Nanobody design against a DUF2188 domain from Dyella

A phenylalanine on one of the target's strands sits amid the site, with isoleucines and an alanine nearby and arginines on either side of it in the strand. The target is a DUF2188 domain-containing protein from an unclassified Dyella, and the binder is a 118-residue nanobody. Every structure and binding outcome here comes from computation, not measurement.

Target sequence: MLIIDIPFAPDRGAHWTIAIGRERRRSFASRQDAIQFAADEAERIQRIENRSVVINIEGADGLWRPFRTSLESIT

Starting nanobody: QVQLQESGGGLVQPGGSLRLSCAASGSIFSLAEIGWYRQVPGKERELVATIFKNGFTNFADSARGRFTISRGNAKNTVYLQMNNLKPEDTAVYYCWSVSDGESYRPTWGQGTQVTVSS

Modelled complex:
Amino acid sequence: MLIIDIPFAPDRGAHWTIAIGRERRRSFASRQDAIQFAADEAERIQRIENRSVVINIEGADGLWRPFRTSLESIT
Amino acid sequence: QVQLQESGGGLVQPGGSLRLSCAASGSIFSLAEIGWYRQVPGKERELVATIFKNGFTNFADSARGRFTISRGNAKNTVYLQMNNLKPEDTAVYYCWSVSDGESYRPTWGQGTQVTVSS
Repeated sequence: MLIIDIPFAPDRGAHWTIAIGRERRRSFASRQDAIQFAADEAERIQRIENRSVVINIEGADGLWRPFRTSLESIT
Repeated sequence: QVQLQESGGGLVQPGGSLRLSCAASGSIFSLAEIGWYRQVPGKERELVATIFKNGFTNFADSARGRFTISRGNAKNTVYLQMNNLKPEDTAVYYCWSVSDGESYRPTWGQGTQVTVSS
């Protein structure tokens, strides 16, 4: 299982830096770009590597909530 | 700055349903996140439900399974469908959003009262 953490506030350089596992890092100028990249990357990892990915997103309330890469398919 | 206007609050009996609407002054698809917080007098505002630009939804445990959040066809509206309402859901419900460029600077609506009472 792979974990991607996305904070609510930017780092000191006004960027959102995310880690994908222990070895990959990416920086974004907006939180939405980080979220979109994480969603796309998680889908790719699940399809190509058949691995579960959890995206943890910090809300404005300071609470971290998990999102799954295998979003429930209704059909 | 986007402006947010809530509607749809009111008085409802326990077990009843309400649908809240939030109208944004522009497209909600330019926002990183939009949704709803609520406040009981004397307490801090707490999450109810939000939706991200990419379609991810974020729910408080108390709302999960009873409430749904959706974006309207007009691209400037978000809805909160509240089912199986309980007295503890009584609060002022605020539309809340953060912009894509300044996702840590929120915008709040004026609030709409929801009262669940016999």

Numbering runs sequentially along each chain rather than following an antibody scheme. The phenylalanine is target F67, and the starting binder meets it with F52, F56 and N58 of CDR2. Binder F52 also reaches target I35 and I57, while CDR3 lies against a target loop around F8. Each round mutates the incumbent, the best design so far, and is judged against it.

Round 1 makes F56I in CDR2 and V98Q in CDR3, which together are likely detrimental to binding. Binder F56 had rested on target A39 and F67, and V98 on F8. The variant has no reliable pose, so lost nonpolar packing is only a plausible cause. The starting design stays.

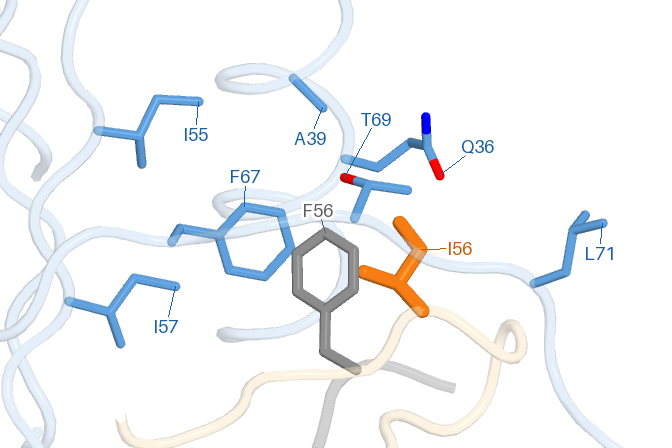
F56I near target A39 and F67, with the old side chain gray, the new one orange and target residues blue. The close-ups each come from a single predicted structure, whose polar contacts are dashed; the discussion ignores those that don't recur across predictions.

When round 2 applies F52V in CDR2 and Y104D in CDR3, contact with the target should weaken. Binder F52 had covered target I35, I57 and F67, and Y104 had covered F8, P10 and W16. No dependable pose emerges, perhaps because two rings leave hydrophobic patches at once. Neither mutation is kept.

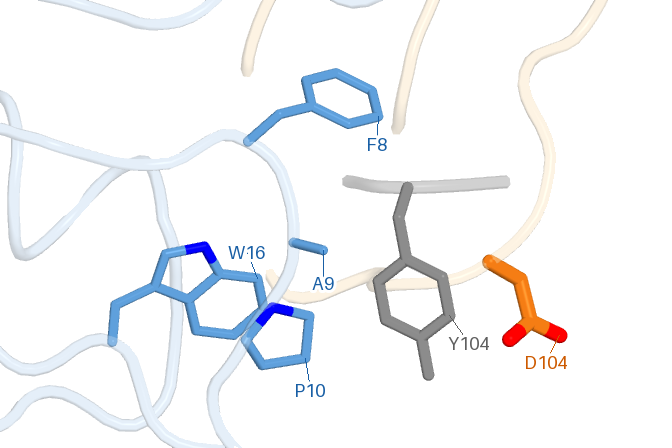
Y104D laid onto the earlier pose, beside target F8, P10 and W16.

In round 3, N54A and N58Y, both in CDR2, appear in the model to leave the binder better at binding. Binder N54 only grazed the target helix, whereas A54 packs against Q36. Y58 keeps the contact with target F67 and extends to R65 and S73. Binder F56 also gains target I35 and I57, and binder T57 forms a backbone hydrogen bond with L71. Broader packing probably explains the gain, and the pair enters the incumbent.

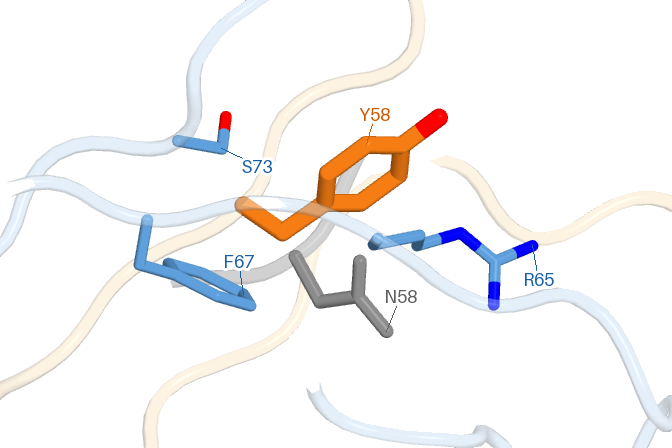
N58Y beside target R65, F67 and S73.

Round 4 brings F56Y and, in CDR3, D100P, which are likely very detrimental to binding. Binder F56 had sat among nonpolar target residues, including I55, F67 and L71, where a hydroxyl may be unwelcome. Proline removes the hydrogen bond from binder D100 to target S30, though also a like-charge approach to D33. The variant cannot be placed with confidence and is dropped.

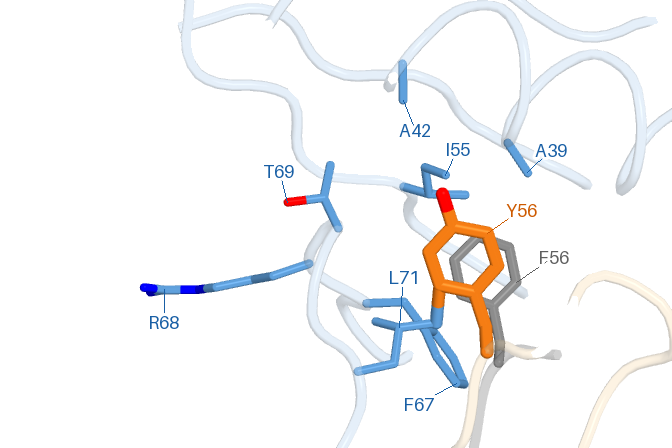
F56Y among target A39, I55, F67 and L71.

With G55Y in CDR2 and G101S in CDR3, round 5 should weaken contact sharply. Binder G55 had only brushed target L71, and G101 only W16 and S30. Such light contacts do not explain why no trustworthy pose remains, though glycine may permit backbone shapes these loops need. The incumbent stands.

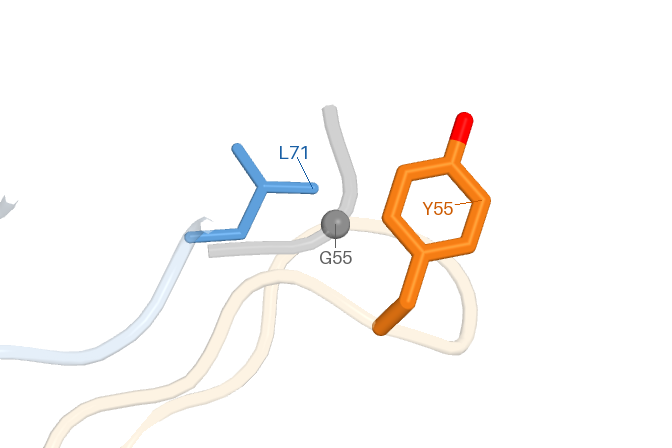
G55Y laid onto the earlier pose, near target L71.

Round 6 pairs F56V with S99T in CDR3, and the modelled binder appears far better at binding. The pose shifts: V56 keeps target A39 and F67 and meets R68 and T69, leaving the isoleucines and L71. Binder T50 gains target F67, F52 gains R31, and A54 gains I35. Binder E33 loses its salt bridge to R31, and T57 its backbone bonds to L71 and S73. The smaller valine may let CDR2 settle differently, but position 99, without steady target contact before or after, could act indirectly. Both mutations carry forward.

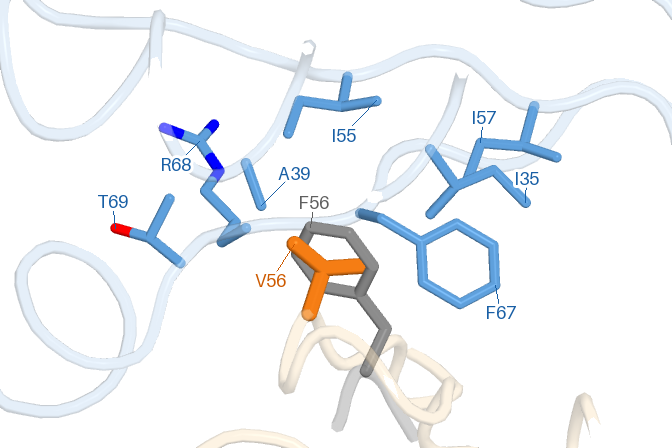
F56V beside target A39, F67, R68 and T69.

Round 7 makes F52L and K53Y in CDR2, likely a severe setback for binding. Leucine retains target I35 and F67 but not R31 or I57. Binder K53 had scarcely met target Q32, while Y53 packs on it and hydrogen-bonds to its backbone, and binder D100 loses that residue. The new bond apparently cannot offset the lost packing, so the pair is discarded.

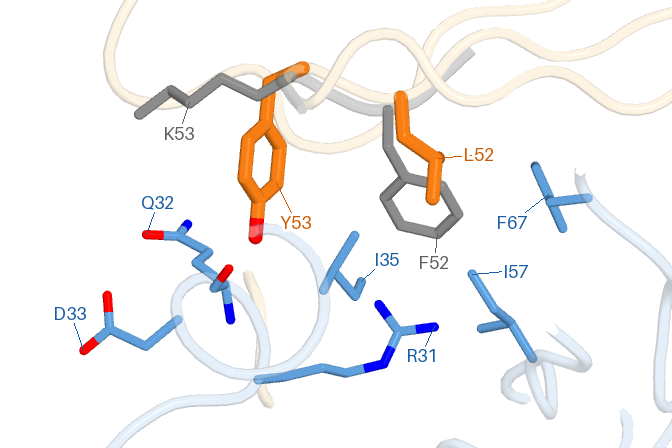
F52L and K53Y near target Q32, I35, I57 and F67.

When round 8 applies V56F and Y58N, contact should weaken greatly. Binder V56 and Y58 had together covered target A39 and the stretch from R65 to T69, and the variant finds no credible pose. Both mutations restore starting residues, suggesting that what serves in one background need not serve in another. The incumbent holds.

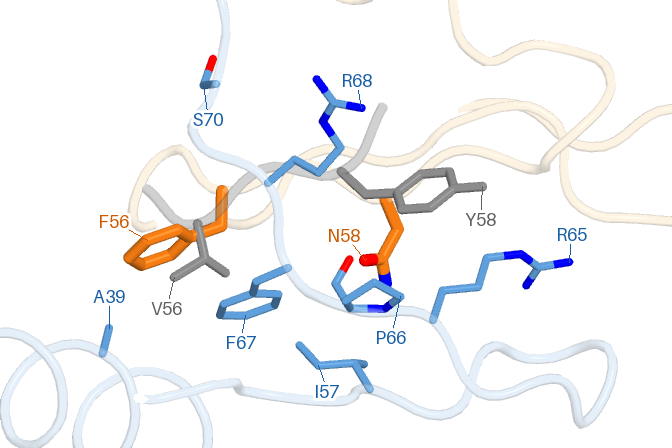
V56F and Y58N near target A39, R65, F67 and R68.

In round 9, A32S in CDR1 and Y58E appear to leave the modelled binder much worse at binding. Binder A32 had barely reached target Q32, whereas Y58 lay across R65, P66 and F67. Glutamate might seem a partner for the arginine, but probably cannot replace a ring's flat packing surface. The pose is uncertain, and neither mutation stays.

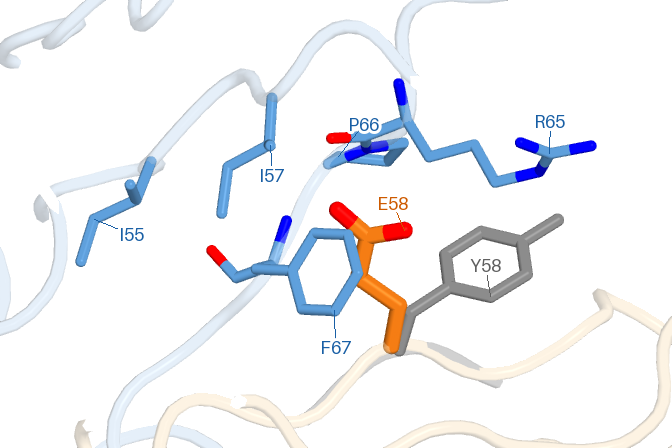
Y58E laid onto the earlier pose, near target R65, P66 and F67.

Round 10 introduces V56N and Y104Q, which are likely highly detrimental to binding. Polar amides replace binder side chains that packed on target A39 and F67, and on F8 and A60, respectively. Burying amides without hydrogen-bond partners is costly, which may be why no firm pose is found. The incumbent is unchanged.

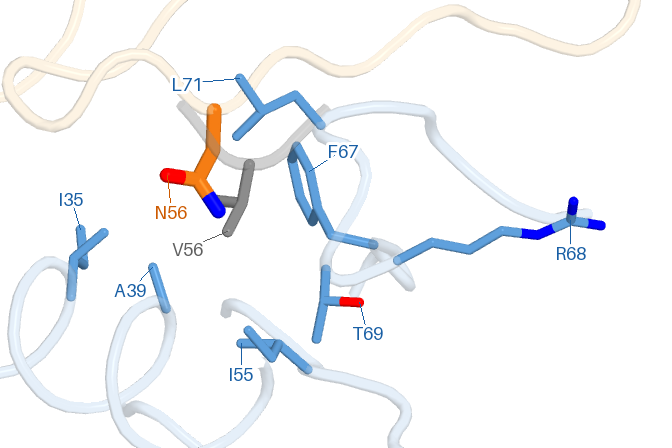
V56N near target A39, F67, R68 and T69.

With G55F and T57P in CDR2, round 11 should loosen contact substantially. Binder G55 had only skimmed target R68, but T57 shared a backbone hydrogen bond with it in the shifted pose. Proline has no amide hydrogen and restricts the backbone, so it may disrupt that pairing, while phenylalanine may crowd the loop. The variant has no convincing placement and is set aside.

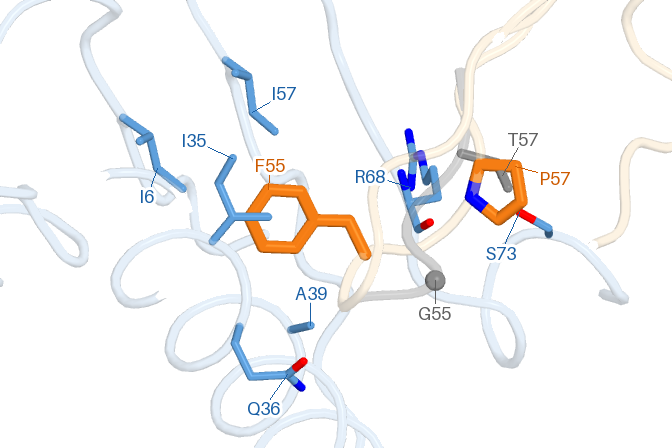
G55F and T57P laid onto the earlier pose, near target Q36, A39 and R68.

In round 12, A54D and Y58L appear in the model to leave the binder worse at binding. The pose differs: D54 packs on and hydrogen-bonds to target Q32, replacing alanine's contacts with I35 and Q36. L58 keeps target F67 but trades R65 and P66 for I57 and L71. The new arrangement seems a poorer fit, and the incumbent remains.

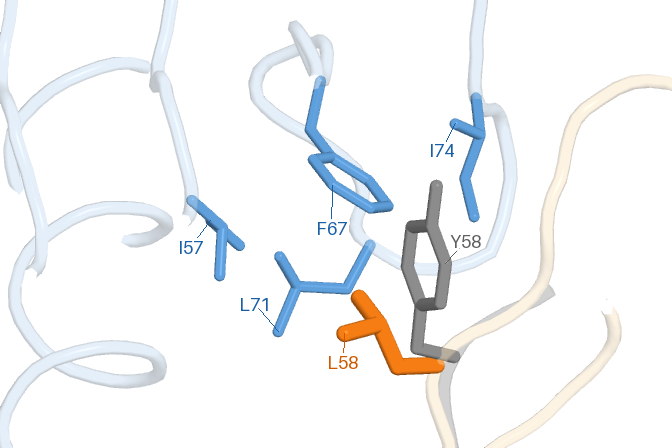
Y58L near target I57, F67 and L71, with the old binder laid onto the new pose.

Round 13 makes A54I and T57S, likely very detrimental to binding. Binder I54 still packs on target I35 and Q36, and S57 keeps the backbone bond to R68, so the contacts do not explain the drop. Isoleucine may be too bulky beside the helix, or serine may support the strand pairing less well. Both are left behind.

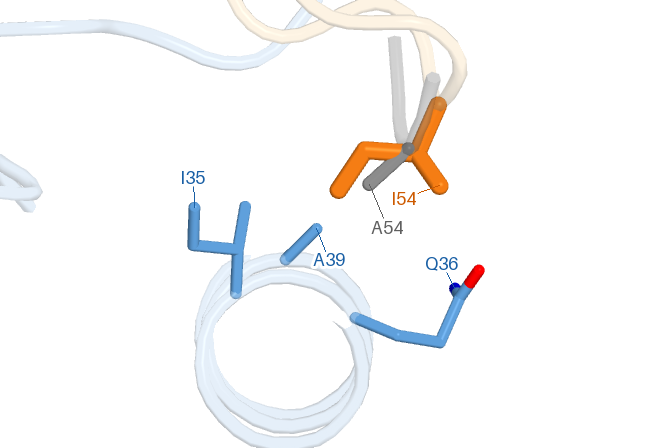
A54I against target I35, Q36 and A39.

When round 14 applies F52N and V56F, contact should weaken markedly. Binder F52 had spanned target R31, I35, I57 and F67, a largely nonpolar surface that asparagine seems ill-suited to cover. Phenylalanine again adds bulk where binder V56 met A39 and F67. No pose is secure, and the incumbent stays.

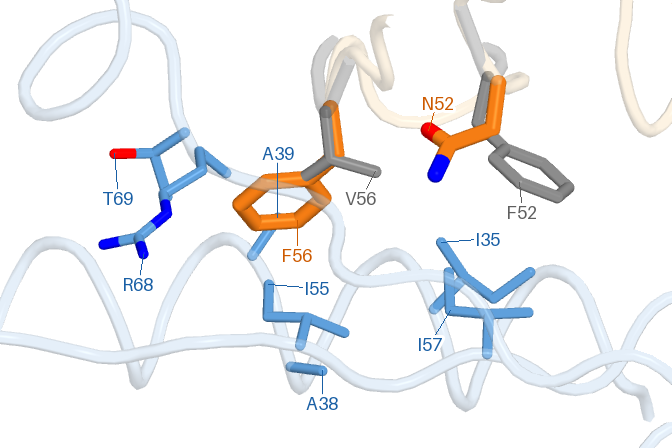
V56F and F52N laid onto the earlier pose, near target I35, A39 and I57.

In round 15, F52S and Y58L appear to leave the modelled binder far worse at binding. Both binder rings that lay against target F67 are gone, and serine is probably too small to reach across I35 and I57. The model settles on no clear pose, and neither mutation is retained.

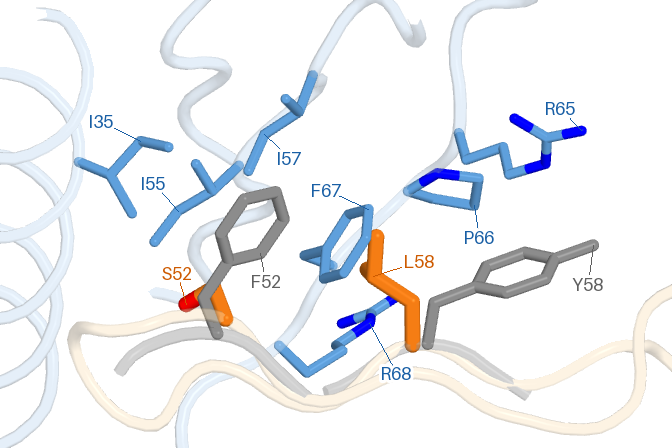
Y58L and F52S laid onto the earlier pose, near target I35, R65 and F67.

Round 16 makes A32L in CDR1 and T50S in CDR2, which are likely beneficial for binding. Binder L32 packs on target Q32, which alanine hardly reached. S50 only grazes target F67, where threonine had packed, and binder F52 loses R31. Leucine's added reach is the more obvious explanation, though it is not tested alone. The pair joins the incumbent.

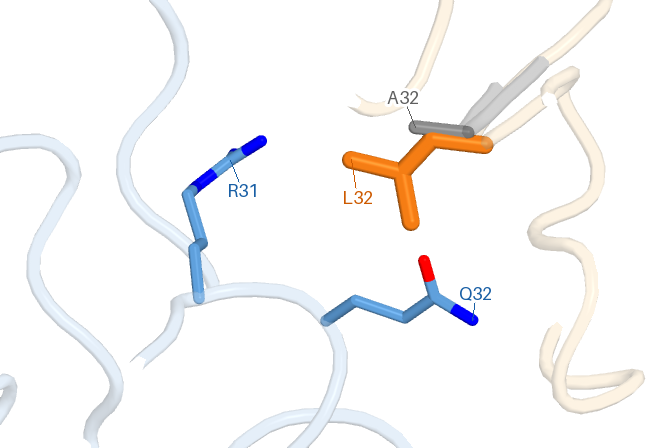
A32L beside target R31 and Q32.

That design is the best overall, carrying A32L, T50S, N54A, F56V, N58Y and S99T. It is predicted to bind far better than the start, with a confidently modelled interface.

Final nanobody: QVQLQESGGGLVQPGGSLRLSCAASGSIFSLLEIGWYRQVPGKERELVASIFKAGVTYFADSARGRFTISRGNAKNTVYLQMNNLKPEDTAVYYCWSVTDGESYRPTWGQGTQVTVSS

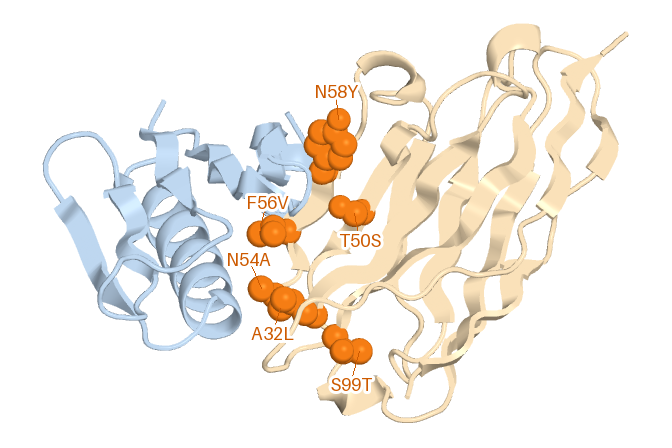
The final complex, with the target pale blue, the binder pale orange and side chains that differ from the start as orange spheres.

The predictions favor a CDR2 that surrounds target F67, although paired mutations make every single-position preference an inference. They favor phenylalanine at binder position 52 across target I35, I57 and F67, compact valine at 56 beside A39, and tyrosine at 58 along R65 to F67. Position 54 does best with small alanine against the helix, 55 with glycine, and 57 with threonine, its backbone paired to target R68. Around this core, binder L32, K53 and D100 meet target Q32, framework L47 meets R65, and Y104 supplies a ring against F8 and A60. Binder R64 remains close to the like-charged target R68, an untested liability.

The predictions disfavor giving up the rings at binder positions 52, 58 and 104, adding bulk at 54 or 55, placing proline at 57, or replacing V56 with a ring or an amide. Close nonpolar fit appears to matter more to this target than an extra hydrogen bond or the starting salt bridge.